# Shaping a helical minibinder against a CGNR zinc finger protein

The site on this Clostridium zinc finger CGNR domain-containing protein posed a mixed chemical problem. One helix displayed aliphatic side chains beside positively charged ones, while cysteine-bearing loops and aromatic rings lay nearby. A 72-residue minibinder had to accommodate greasy, polar and charged surfaces at once.

All structures and binding effects described here were computed by a prediction model, and none was measured at the bench.

Target sequence: MDLICFDFINSKWYKEQDGIEPFTKQEWVNKFLITWNLATLPIAEQEDLNELINLRDLLVSIVEHIQERGSISREHIVELNNFMSKTPVYRKIQVYEKQLVLDYECSFYNWKHVINRILGSFAELICNHSIDNIKVCENSSCRFVFYDSSKNHSKRWCCDTCRNLIKVRNFRAKHKEKFK

Starting binder: QEVERLLYVAYRFFMSEMRELREELRRGEVSEAQFEAEREELKQQFLASRRIVFREYGGEEEYGHQFDFALQ

Structure prediction before any mutation:
């Protein structure tokens, strides 16, 4: 399931990879905005950049808490609502592929609009889907946040590559016991 | 984008496992012969991980030698 909130959370990965905040890199930002059908924007100024980073840190802490405890804390809900209060929306009926859609629109056309889209995606996920589907990859070299659509919420790794890496680690540990 | 990420994940995993293996050698928990055998297994694991990434996502022509320096 492709969600703007997961892509946003996983942007931490590019920072971990090279030490540079991806939202300061115009090429990365352009690709992120195009992927989510958002208008092109110049690099965020410091105030909006800080909001993006703070929001990402909040969402990361929430998904880690879900992984550890199976729930969302009251404090996290308060923090989410505080973010959402900064980007109010209004209802709008739109025509989409000849169907009527009730949509929620904000009046911003800047980075605050992007933040609103991310918050809306995450709020929809936690309110209208099972939070048990929100997973963090158990490969410590990865930690990618993904949606587990499996029936029993049993998926532990984001992809086959991470699953295979861990299988080899486990095989090696058992092999060492044999020789010692 | 997935190719680059997953290759880097496989590289970090390999480096983490090599770090642990070197420490085991330093502590005397494995012999030099055991170290070399396990080092070779880790190298083959990394190469196999790259093949899986390329099979699922493509990109072997562009990234087929990425992180080869780690195999030295």
């Amino acid at each position: 399931m492709d969600l703007i909130c997961f892509d946003f959370i996983n942007s931490k990965w590019y920072k971990e990879q090279d030490g540079i905040e991806p939202f300061t890199k115009q090429e990365w930002v352009n690709k992120f905005l195009i992927t989510w059908n958002l208008a092109t924007l110049p690099i965020a100024e410091q105030e909006d950049l800080n909001e993006l980073i703070n929001l990402r840190d909040l969402l990361v802490s929430i998904v880690e808490h879900i992984q550890e405890r199976g729930s969302i804390s009251r404090e996290h809900i308060v923090e989410l609502n505080n973010f959402m209060s900064k980007t109010p929306v209004y209802r709008k009926i739109q025509v989409y592929e000849k169907q009527l859609v009730l949509d929620y629109e904000c009046s911003f056309y800047n980075w605050k609009h992007v933040i609103n889209r991310i918050l809306g995606s995450f709020a929809e996920l936690i309110c209208n889907h099972s939070i048990d589907n929100i997973k963090v990859c158990e490969n410590s070299s990865c930690r990618f946040v993904f949606y587990d659509s499996s029936k029993n919420h049993s998926k532990r790794w984001c992809c086959d590559t991470c699953r295979n890496l861990i299988k080899v680690r486990n095989f090696r540990a058992k092999h060492k016991e044999k020789f010692k | 984008q997935e190719v680059e990420r997953l290759l880097y994940v496989a590289y970090r995993f390999f480096m983490s496992e090599m770090r642990e293996l070197r420490e085991e050698l330093r502590r005397g928990e494995v012999s030099e012969a055991q170290f070399e055998a396990e080092r070779e297994e880790l190298k083959q694991q990394f190469l196999a991980s790259r093949r899986i990434v390329f099979r699922e996502y493509g990109g072997e022509e562009e990234y087929g030698h990425q992180f080869d320096f780690a195999l030295q």

Each mutant was built on, and compared with, the best design so far, called the baseline.

## The binder helices and the basic patch

The first mutation was E17D, in binder helix 1, where the glutamate had rested against target R169 and formed salt bridges with R169 and R172. It was predicted to improve binding and became the baseline. Aspartate kept both bridges, and binder F13 gained contact with target N139, S141 and I166, although binder L42 left target R172. The shorter acid may have let helix 1 settle closer.

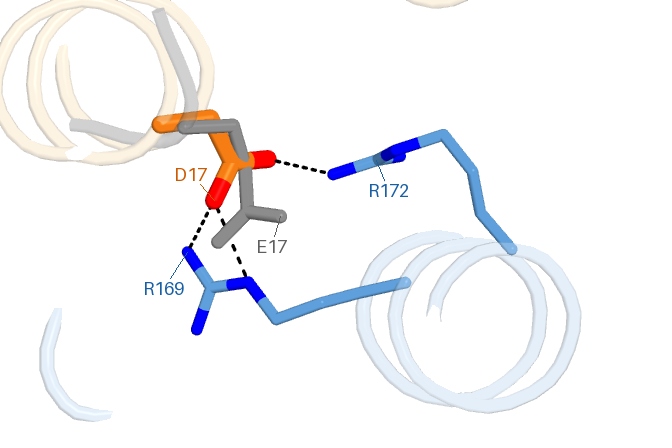
E17D beside target R169 and R172, with the old side chain gray, the new one orange and target residues blue. In every panel, a dashed line is a polar contact in that particular model; the description keeps to bonds found in a majority of the models.

Next came R5E, F13D, Q45N and V53K together. Binder R5 had touched target F144, and F13 had lain among target N139, S141, L165, I166 and R169. On helix 2, Q45 had met target V168 and R172, and V53 target T161. The set was predicted to impair binding severely. No reliable binding arrangement emerged, so blame could not be assigned, though putting a charge in the phenyl ring's place was a plausible cause.

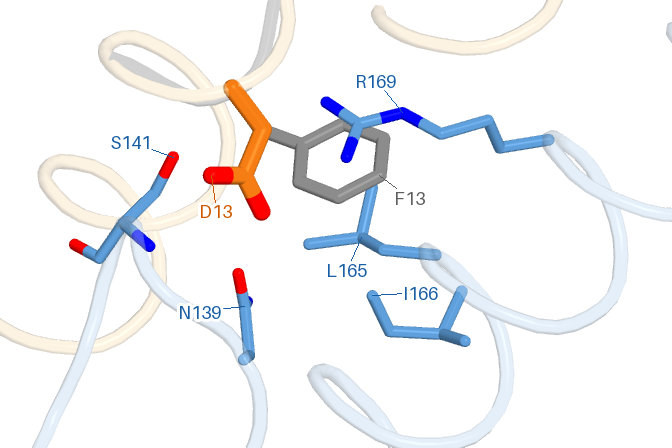
F13D laid onto the earlier design's pose, with target N139, S141, L165, I166 and R169.

E38W replaced a helix 2 glutamate that had paired with target K176. This was predicted to weaken binding. Tryptophan lay against target R172 and K176, but contact with their side chains apparently did not repay the lost charge pairing.

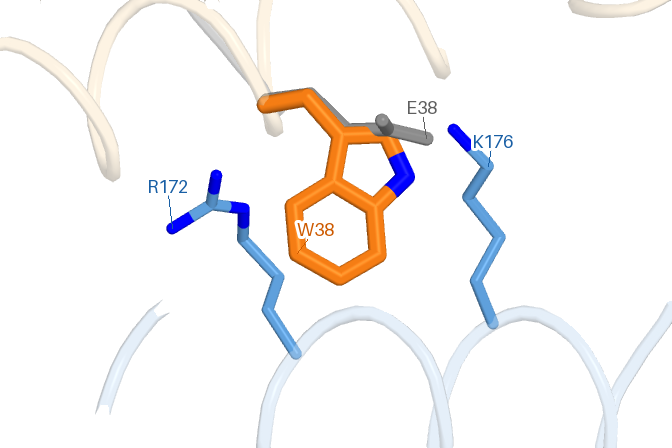
E38W with target R172 and K176.

## The start of helix 1

L6I altered a leucine that had leaned on target C159. Binding was predicted to be essentially unchanged, and leucine stayed. Isoleucine reached target C159 and T161, while binder I52 met target N164, suggesting that a similarly sized aliphatic group could do the same job.

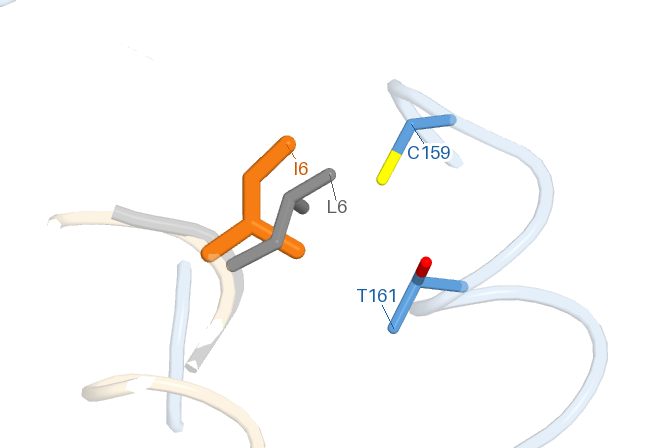
L6I with target C159 and T161.

Another mutant combined R5I, L6F, E38Q and Y57L. The original residues had, respectively, touched target F144, touched C159, bridged to K176 and grazed C159. The combination was predicted to be damaging. Binder I5 met target Y14 and F144, F6 spread over target C159, T161, C162 and L165, and Q38 touched target H175. However, the binder shifted, and its D17 and Q45 lost their polar links to target R172. Those losses and the missing K176 bridge may have outweighed the added packing.

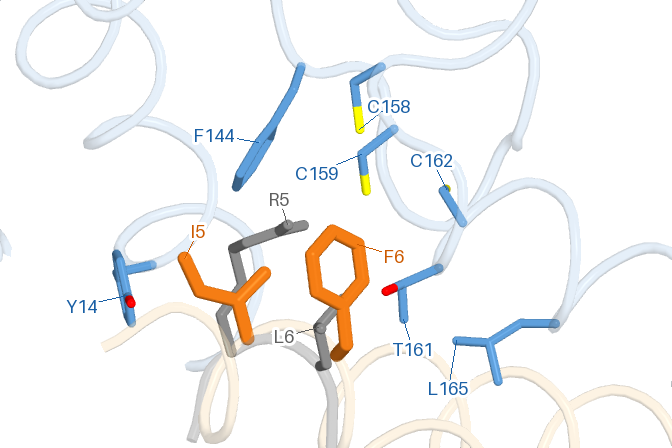
L6F and R5I with target Y14, F144, C159, T161, C162 and L165.

R5L changed only the arginine that had rested on target F144, and was predicted to impair binding. Leucine contacted target W13, Y14 and F144, but the binder again moved, breaking the bridges from D17 to target R172 and from E38 to target K176. A hydrophobic residue here may have drawn the helix toward the aromatic patch at the expense of distant charge pairs.

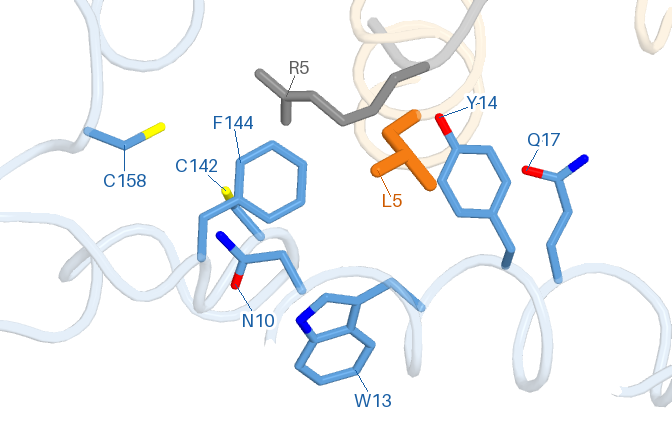
R5L among target residues including W13, Y14 and F144.

## The middle of helix 1

Q1W, R5F, F13S and V30E were introduced together. Binder Q1 had brushed target Y14 and K31, R5 had touched target F144, F13 had sat between the target's S141 loop and L165 helix, and V30 had lacked a consistent partner. These mutations were predicted to weaken binding drastically. The binder could not be placed with confidence, so the loss of bulk at position 13 was only one suspect.

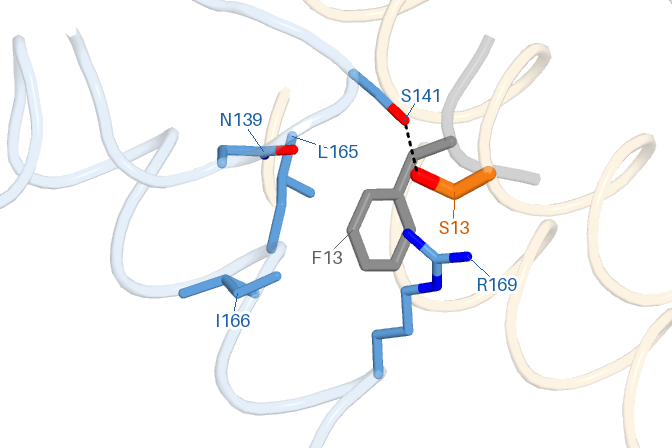
F13S with target N139, S141, L165, I166 and R169.

F13M exchanged the ring touching target N139, S141, L165, I166 and R169 for a flexible thioether. It was predicted to strengthen binding and joined E17D in the baseline. Methionine kept all those partners except N139 and added backbone hydrogen bonds to target S141 and R169. Binder Y8 also bonded to the backbone of target E16, although the bridges from D17 to target R172 and E24 to target K176 disappeared. A pliable hydrophobic chain probably fitted this spot while letting the backbone approach.

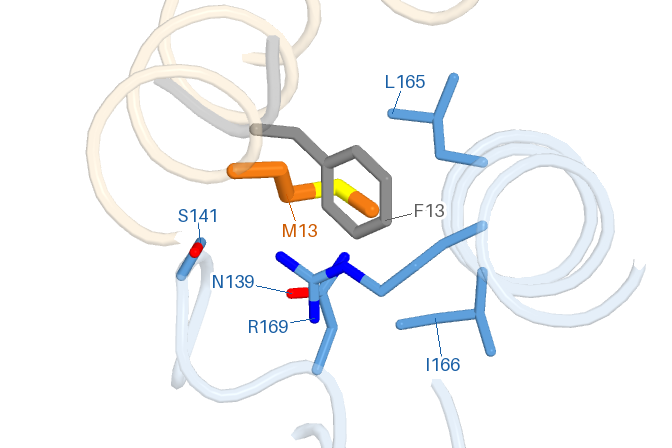
F13M with target N139, S141, L165, I166 and R169.

Y8G removed the tyrosine that had contacted target W13 and Q17 and made that bond to E16. The change was predicted to be tolerated, with no clear gain, and was not kept. Glycine only skimmed target Q17, binder V9 and R12 lost packing against target S141, and R12 lost its bridge to target E16. The contacts did not explain why this cost so little.

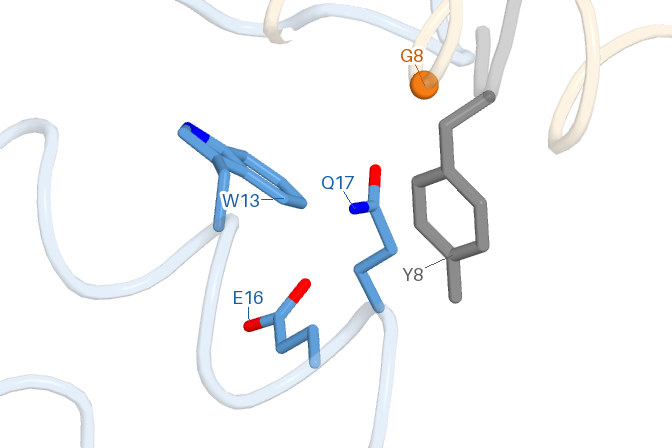
Y8G with target W13, E16 and Q17.

M13E put an acid where methionine had nestled against target S141, L165, I166 and R169. It was predicted to be highly damaging. Glutamate hydrogen bonded to target N139 and still touched S141 and R169, but no longer reached L165 or I166. New salt bridges elsewhere did not compensate, which suggested that this position needed nonpolar packing even with an arginine next door.

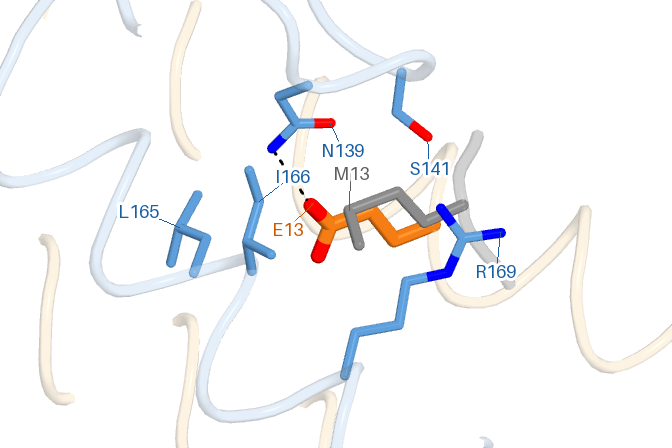
M13E with target N139, S141, L165, I166 and R169.

R12E reversed the charge of a residue that had bridged to target E16 and both touched and hydrogen bonded to S141. Predicted binding stayed about level, so the baseline kept arginine. Glutamate made only glancing contact with target S141, implying that the arginine's interactions had contributed little overall.

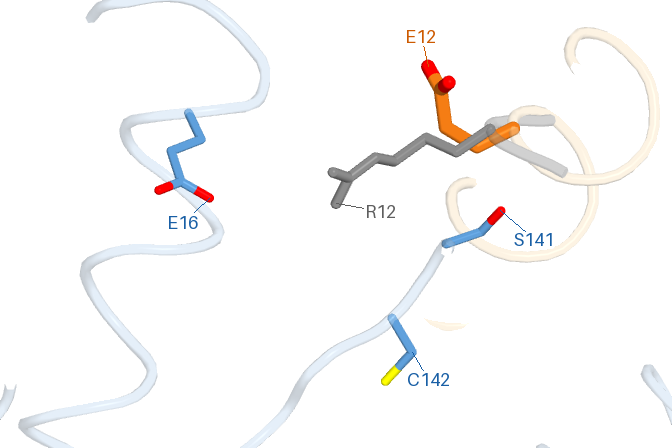
R12E with target E16, S141 and C142.

R5K, M13E, L42I and E56Q followed as a group. Binder R5 had touched target W13 and F144, M13 had occupied its site by target L165 and I166, L42 had had no stable partner, and E56 had grazed target T161. The mutant was predicted to impair binding greatly. K5 retained target F144 and I42 met target R172, but E13 again missed the aliphatic residues. Given its effect alone, M13E was probably the main cause.

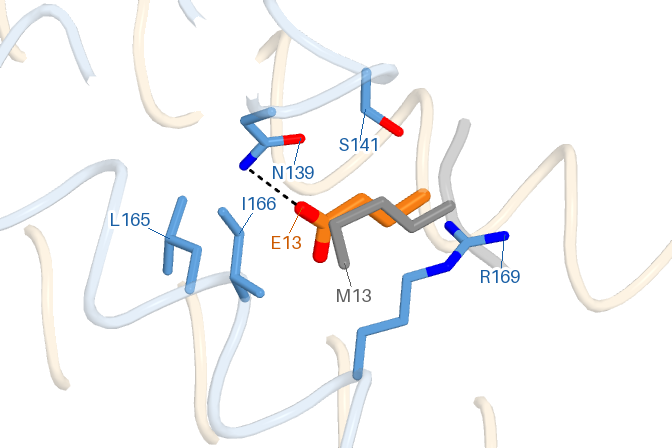
M13E in the combined mutant, with target N139, S141, L165, I166 and R169.

## Around the rim and along both helices

Q1S, R12H, A48E and F67Y were made together. Binder Q1 had brushed target Y14 and R12 had engaged target E16 and S141, while A48 and F67 had made no lasting contact. The set was predicted to be advantageous, and all four entered the baseline. H12 hydrogen bonded to target S141, E48 lay against target V168, and Y67 bonded to target Q17, while S1 remained marginal. The added peripheral contacts may have helped, but no mutation was isolated as the cause.

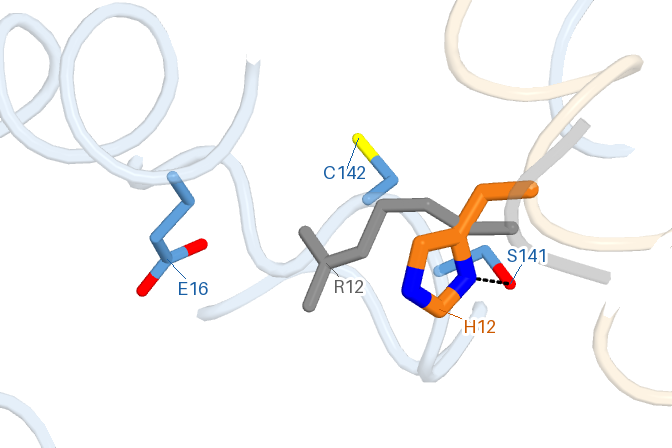
R12H with target E16, S141 and C142.

E41R changed a helix 2 residue with no regular target partner. It was predicted to be neutral and was not carried forward. Arginine reached target H175, an edge contact that apparently added little.

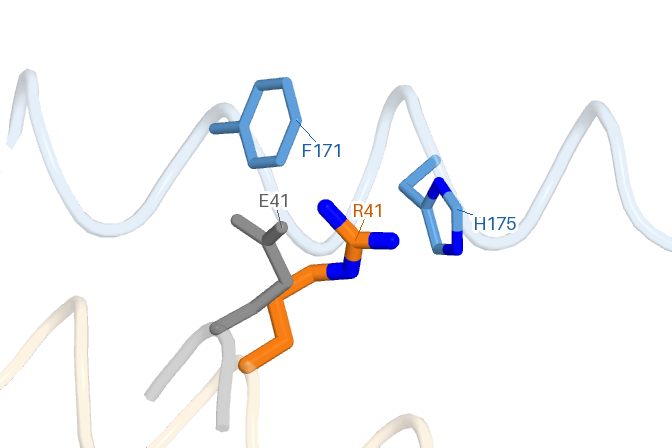
E41R with target F171 and H175.

L6V, V9I, A10V and S16H all fell in helix 1. Binder L6 had covered target C159, T161 and C162, and V9 target S141, C142 and L165. A10 and S16 had only skimmed target L165 and R169, respectively. Together the mutations were predicted to weaken binding sharply. V6 kept only faint contacts, I9 lost target L165 as V10 gained it, and binder M13 lost its backbone bond to target S141. Additional beta-branched residues may have disturbed the helix or its fit, though their separate effects were unresolved.

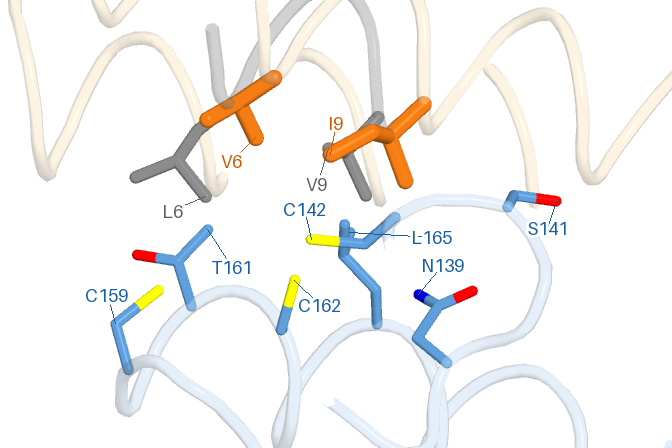
V9I and L6V with target S141, C142, C159, T161, C162 and L165.

L6A, L21E, E38R and E41Y spanned both helices. Binder L6 had covered target C159, T161 and C162, L21 had grazed target R172, E38 had bridged to that arginine, and E41 had been unengaged. This mutant was predicted to impair binding. E21 paired with target K176 and Y41 lay along target R172, H175 and F179, but A6 scarcely reached the target and R38 brought positive charge near target K176. Lost packing and repulsion plausibly outweighed the gains.

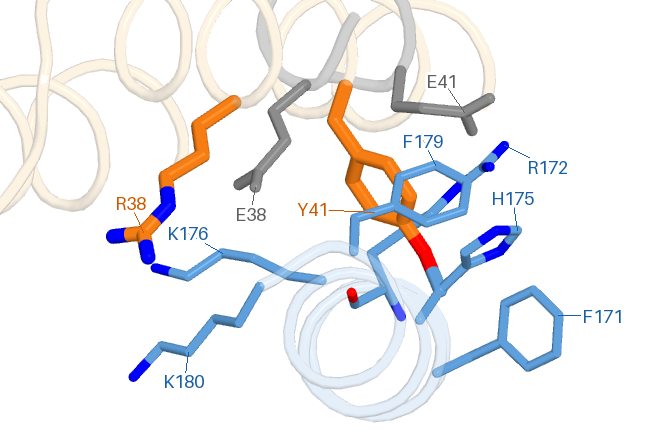
E38R and E41Y with target R172, H175, K176 and F179.

## The interface as a whole

The best design carried Q1S, R12H, F13M, E17D, A48E and F67Y, which together were predicted to improve binding greatly over the start.

Final binder: SEVERLLYVAYHMFMSDMRELREELRRGEVSEAQFEAEREELKQQFLESRRIVFREYGGEEEYGHQYDFALQ

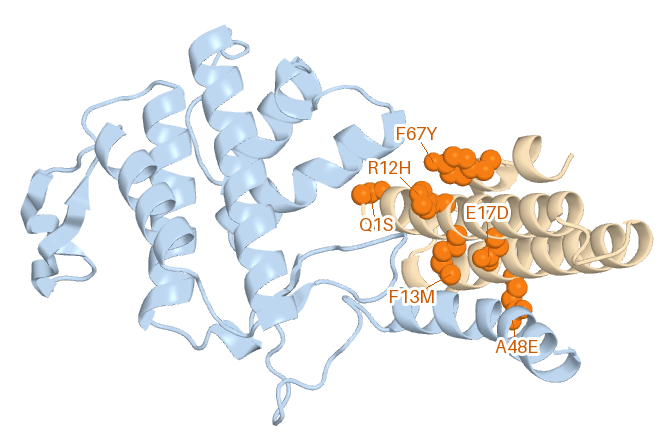
The final complex, with the target pale blue, the binder pale orange and side chains that differ from the start as orange spheres.

The predictions favored a hydrophobic residue at binder position 13 against target L165 and I166, with methionine ahead of phenylalanine. Binder L6 and V9 extended that nonpolar face, and isoleucine was acceptable at 6. Acids at 17, 24 and 38 faced target R169, K176 and R172, with aspartate preferred at 17. Arginine at 5, beside target W13 and F144, fared better than leucine. Positions 8, 12 and 41 were permissive in the substitutions tried, while H12, E48 and Y67 were favored only as part of a group.

The predictions argued most strongly against an acid at 13. They also disfavored giving up the acid at 38, and remodelling several small or aliphatic residues of helix 1 at once. Extra hydrophobic contact was generally a poor trade when it displaced the binder and broke its charge pairs.